# Mutating a minibinder against NIF3

The target is NGG1p interacting factor NIF3.

Target sequence: MYKLCFYVPESHVEAVKDAVFAAGGGRMGAYDSCCWQALGQGQYRPLEGSQPYLGQAGKLEQVAEWKVEMVVADERIHDAVKALKKAHPYETPAFEVWRLSDMQF

Starting binder sequence: GNMTRAEAERLLDRALRSPGAIREVVHNGLRALEFRADGLLVYIYAREDGEDIIYVLLIYPEDDPDLILDVFVIRRRKRQ

Everything said here about structures and binding comes from computational predictions, not from measurements.

## D70L

Binder residue D70, on strand 5, forms a salt bridge with the target's K86. What happens if leucine takes its place?

The predicted effect is strongly negative, and the binder has no reliable placement. Losing the charge that pairs with K86 is a likely cause. The starting design remains the parent sequence.

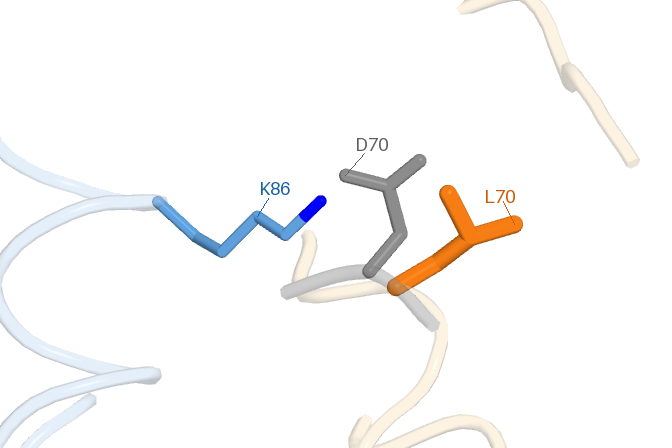
D70L beside target K86, with the old side chain in gray, the new one in orange and the target in blue. Throughout, dashed lines are the polar contacts of just the one model drawn; the text counts only contacts that most of the models share.

## I54N and L58Y

On binder strand 4, I54 grazes target D18 and L58 rests against target A22. How do asparagine and tyrosine fare there?

They come out far behind in the prediction, with no convincing complex. Tyrosine may be too large for the space over A22, although I54N could also contribute.

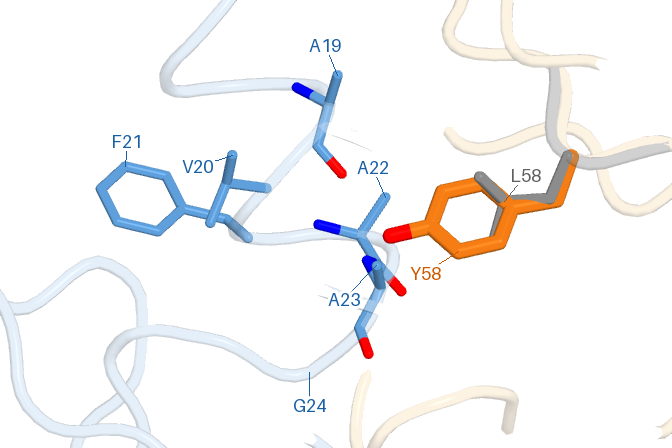
L58Y laid onto the earlier pose, near target residues A19 to G24.

## L30M and V56T

L30, on binder strand 2, contacts target D32, while V56, on strand 4, lies against target D18 and A22. What do methionine and threonine change?

This step is predicted to improve binding and gives the new parent sequence. M30 keeps D32 and also reaches target F21, whereas T56 only skims the surface. Flexible methionine meeting an aromatic residue may explain the gain, but neither mutation is tested alone.

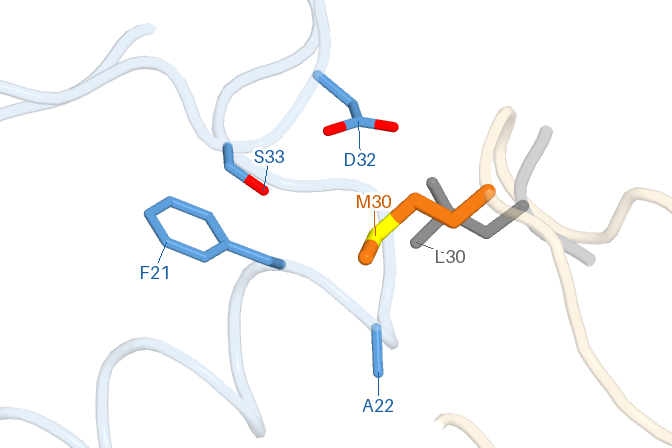
L30M with target F21, A22, D32 and S33.

## L58K and V71L

The binder's L58 covers target A22, and its V71, on strand 5, sits among target A19, A83 and K86. Can these sites take lysine and leucine?

The pair is predicted to impair binding severely, leaving no dependable pose. A charge over A22 could be costly, as could extra bulk against the other alanines.

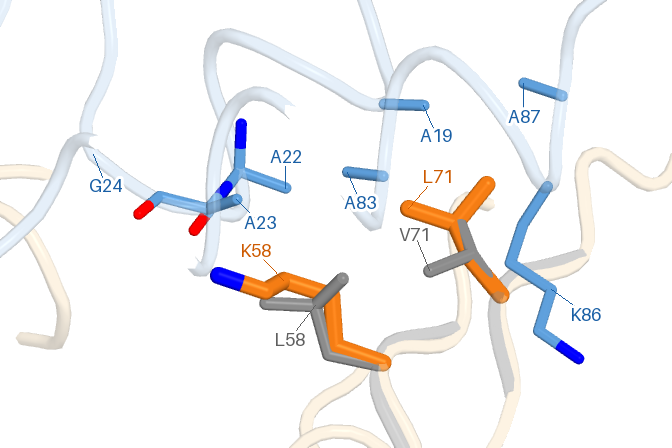
V71L and L58K laid onto the earlier pose, near target A19, A22, A83 and K86.

## H27Y and Y60W

H27, on binder strand 1, has no consistent target contact, and Y60, on strand 4, brushes target R76 and D79. Do larger rings make a difference?

The prediction is about level, so the parent sequence stays. Y27 gains a hydrogen bond to R76 while binder N28 loses its own, and W60 finds no steady partner. The gains and losses may simply cancel.

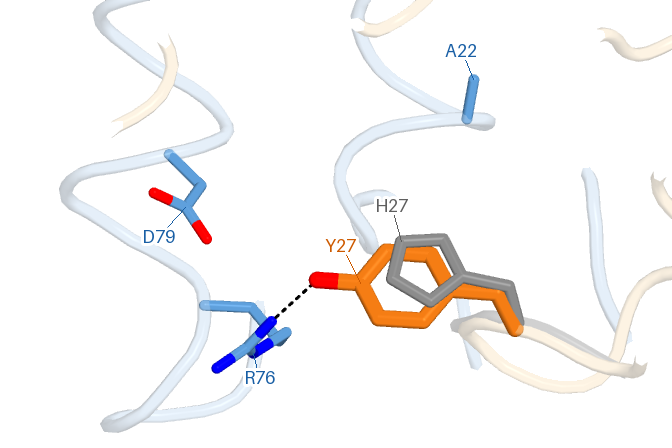
H27Y with target A22, R76 and D79.

## Y60Q

Binder Y60 touches target R76 and D79 only lightly. What if it becomes glutamine?

The predicted effect is heavily negative, and no trustworthy pose emerges. Such light contacts do not explain this; perhaps the ring supports the binder's own structure.

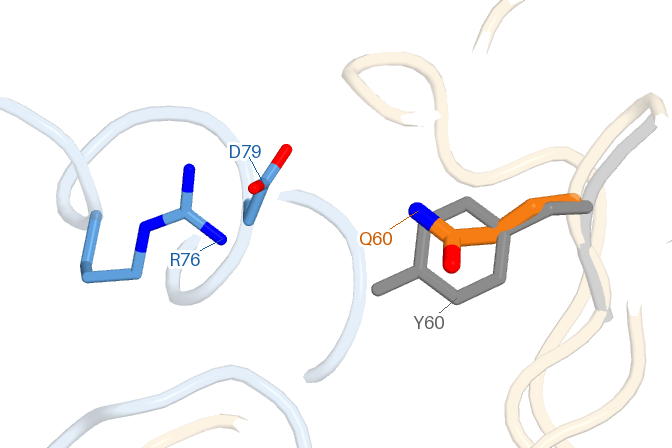
Y60Q with target R76 and D79.

## N28D and D66K

The binder's loop residue N28 hydrogen-bonds to target R76 and the A22 backbone, and nestles against A23 and G24. Its D66, also in a loop, just reaches target D79. What follows from aspartate at 28 and lysine at 66?

The variant falls far behind in the prediction and cannot be placed reliably. Aspartate lacks the amide that donates a hydrogen bond to a backbone carbonyl, a plausible cause, though the charge reversal at 66 may matter too.

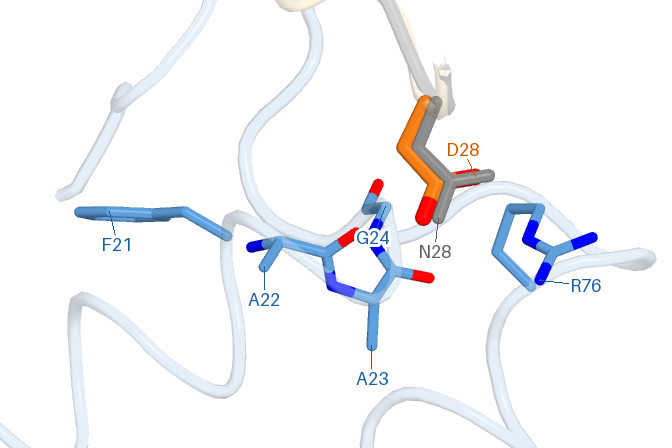
N28D laid onto the earlier pose, near target A22, A23, G24 and R76.

## H27V and L58W

Binder H27 has no regular partner on the target, while L58 meets target A22. How about valine at 27 and tryptophan at 58?

Together they are predicted to impair binding greatly, with no settled pose. Tyrosine, lysine and tryptophan at 58 all accompany large losses, suggesting a site that fits leucine closely, though each comes with a second mutation.

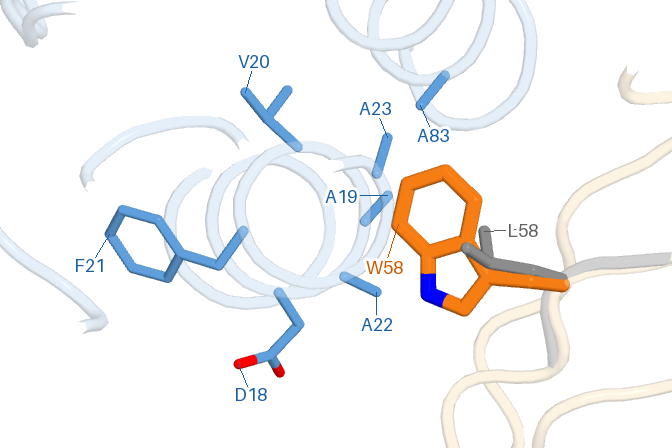
L58W laid onto the earlier pose, near target A19, A22, A23 and A83.

## G29Q and I68E

In the binder's loops, G29 makes a backbone hydrogen bond to target R27, and I68 makes one to target K82 while leaning on D79 and K82. Do glutamine and glutamate suit these places?

The predicted effect is sharply negative, and the binder's position becomes uncertain. The loop may need glycine's flexibility, or D79 may repel the glutamate.

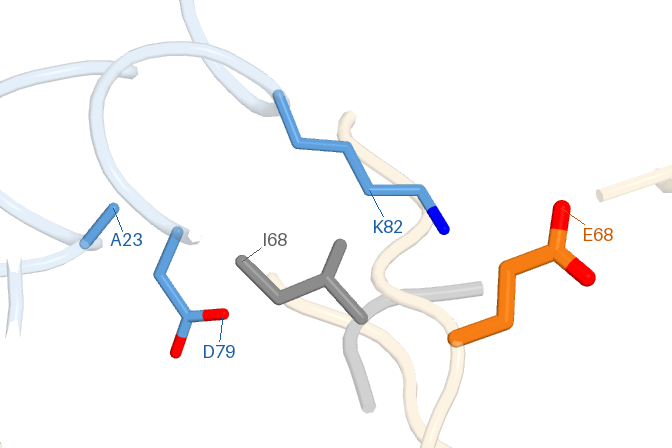
I68E laid onto the earlier pose, near target A23, D79 and K82.

## M30V and L67V

Binder M30 spans target F21 and D32, and the binder's loop residue L67 grazes target K82. What does valine at both positions do?

This step comes out far behind in the prediction. V30 retains D32 but loses F21, while V67 still grazes K82. The shorter reach at 30 is a reasonable suspect, though the two mutations are not separated.

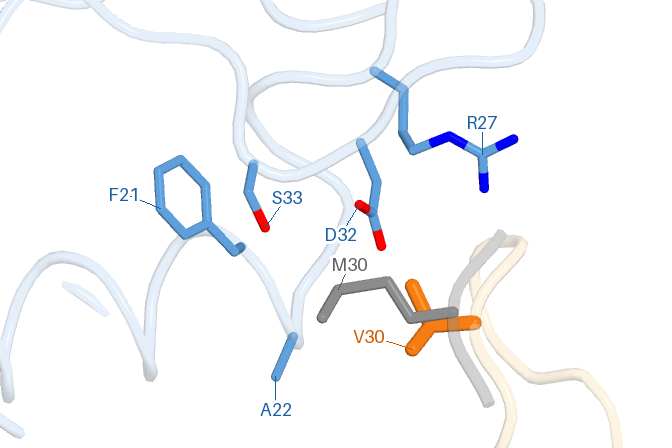
M30V with target F21, A22, R27, D32 and S33.

## G1A and R47Q

The binder's first residue, G1, lightly touches target K86. On strand 3, R47 lies along target D18 and forms a salt bridge with it. How do alanine and glutamine compare?

A large negative effect is predicted, with no credible pose. Neutral glutamine cannot keep the salt bridge, which seems a likelier cause than the small terminal change.

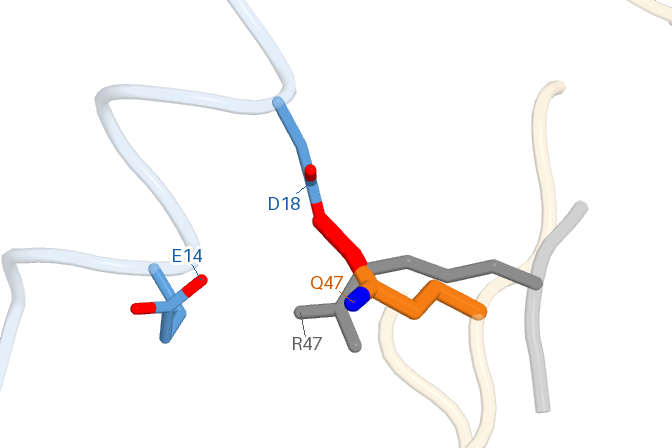
R47Q with target E14 and D18.

## G1S and Y45V

Binder G1 skims target K86, while Y45, on strand 3, covers target A22 and hydrogen-bonds to its backbone. What comes of serine and valine here?

The variant comes out ahead in the prediction and becomes the parent sequence. S1 still skims K86, V45 only brushes A22, and binder D70 gains packing against K86. These contacts do not readily explain the gain, but the tyrosine's hydrogen bond appears dispensable.

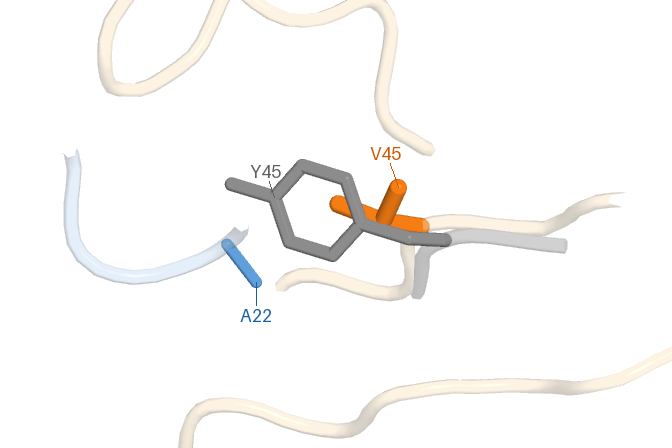
Y45V with target A22.

## Y60F and L67S

The binder's Y60 and L67 make glancing contact with target D79 and K82, respectively. What if the first loses its hydroxyl and the second shrinks to serine?

The step is predicted to impair binding substantially. Neither new residue holds a target contact, and binder N28 stops resting on target A23. These peripheral residues may help position their neighbors.

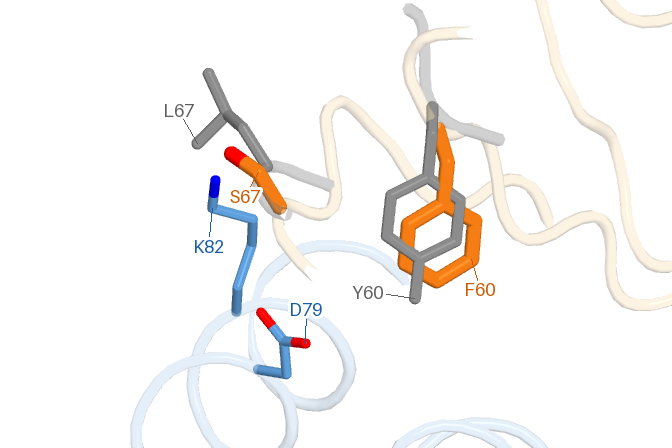
Y60F and L67S with target D79 and K82.

## I68F

Binder I68 now leans on target D79 and keeps its backbone hydrogen bond to K82. How does phenylalanine do in this loop?

The predicted effect is strongly positive, and the mutation joins the parent sequence. F68 preserves the hydrogen bond and lies across target D79, K82 and A83. Its broad ring probably covers this helix face more fully, and as the only mutation it earns the credit.

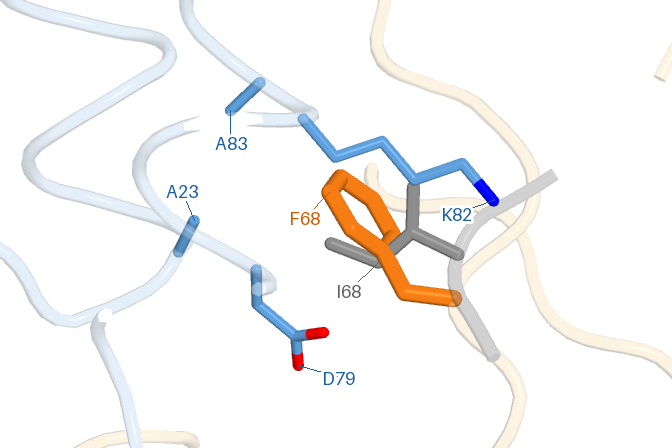
I68F with target A23, D79, K82 and A83.

## F68I and V73S

Binder F68 covers target D79, K82 and A83, and V73, on strand 5, meets target A15, D18 and A19. What happens with isoleucine at 68 and serine at 73?

The prediction puts this pair far behind. I68 retains only A83, and S73 only A15. Reversing the previous step probably accounts for some of the loss, and a small polar residue over the alanines may add to it.

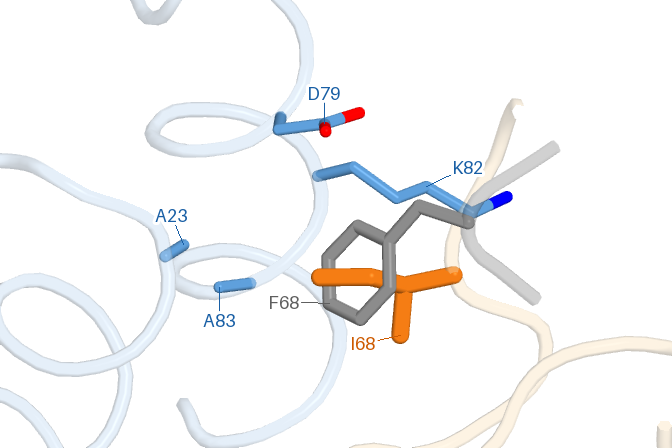
F68I with target A23, D79, K82 and A83.

## I54L and Y60Q

On binder strand 4, I54 just reaches target D18, and Y60 now has no lasting target contact. Is this a setting for leucine and glutamine?

The mutations are predicted to impair binding badly. The binder shifts, L54 meets target H12, and binder N28 loses its hydrogen bonds to the target backbone. Y60Q was damaging alone in an earlier parent sequence, so I54L need not be responsible.

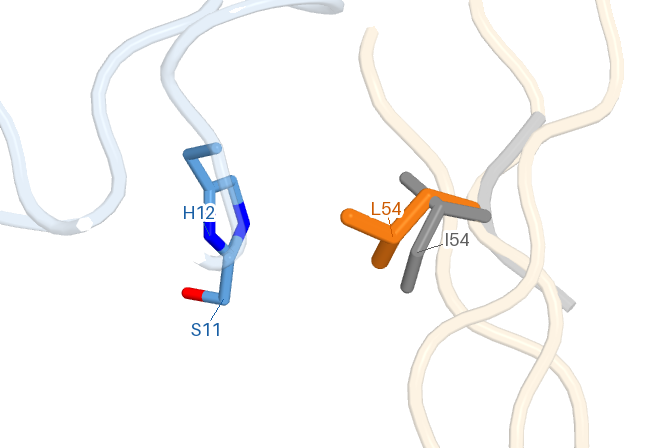
I54L near target S11 and H12, with the old binder laid onto the new pose.

## H27M and D70W

Binder H27 now brushes target A22, and D70 rests against target K86. Where do methionine and tryptophan leave the design?

It lands far behind in the prediction, without a clear pose. As with D70L, a hydrophobic residue replaces the acid beside K86, which suggests that the charge matters, although H27M may share the blame.

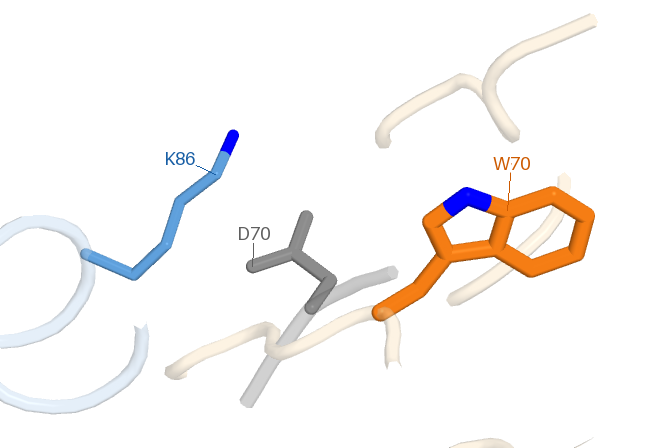
D70W with target K86.

## R47N

Binder R47 still forms its salt bridge with target D18. Can asparagine stand in?

The predicted effect is strongly negative. N47 only skims target E14, A15 and D18, the binder shifts, and its N28 loses its hydrogen bonds to the target backbone. Arginine's length and charge probably help fix the binder's orientation.

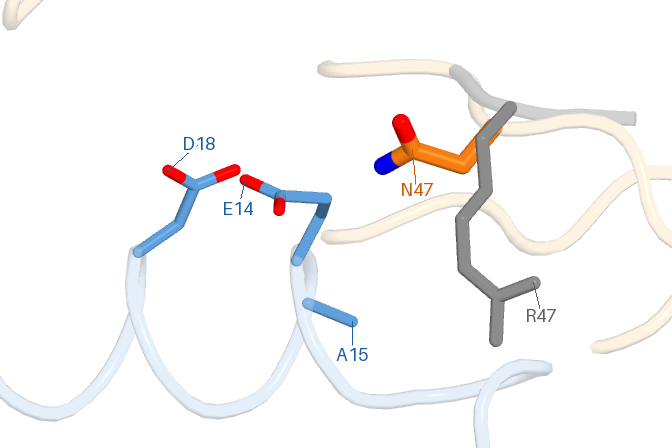
R47N near target E14, A15 and D18, with the old binder laid onto the new pose.

## The design with G1S, L30M, Y45V, V56T and I68F

The best design of the series carries these five mutations and comes out far ahead of the start in the prediction.

Final binder sequence: SNMTRAEAERLLDRALRSPGAIREVVHNGMRALEFRADGLLVYIVAREDGEDIIYTLLIYPEDDPDLFLDVFVIRRRKRQ

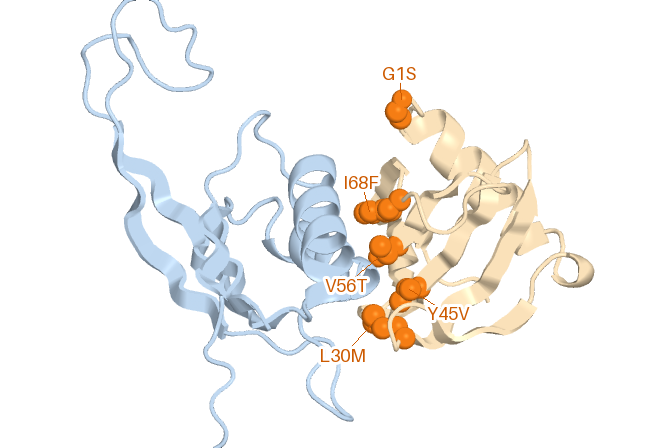
The final complex, with the target in pale blue, the binder in pale orange and side chains that differ from the start as orange spheres.

The predictions favor a binder that covers the target's alanine-rich helices with well-fitted nonpolar side chains. The clearest case is phenylalanine at 68, against target D79, K82 and A83. Paired mutations also point, less firmly, to leucine at 58 over A22, valines at 71 and 73 around A19, and methionine at 30 reaching F21. Small residues suffice at 45 and 56.

Around this patch, the predictions favor matched polar partners: arginine at 47 for target D18, aspartate at 70 beside target K86, and asparagine at 28 for the target backbone at A22 and A23, followed by glycine at 29. Tyrosine at 60 is worth keeping despite its scant contact, although a variant with tryptophan holds level.

The predictions argue against removing the charges at 47 and 70 or putting glutamine at 60. With less certainty, they also discourage bulky or charged residues at 58, acids at 28 or 68, and shorter side chains at 30 or 73.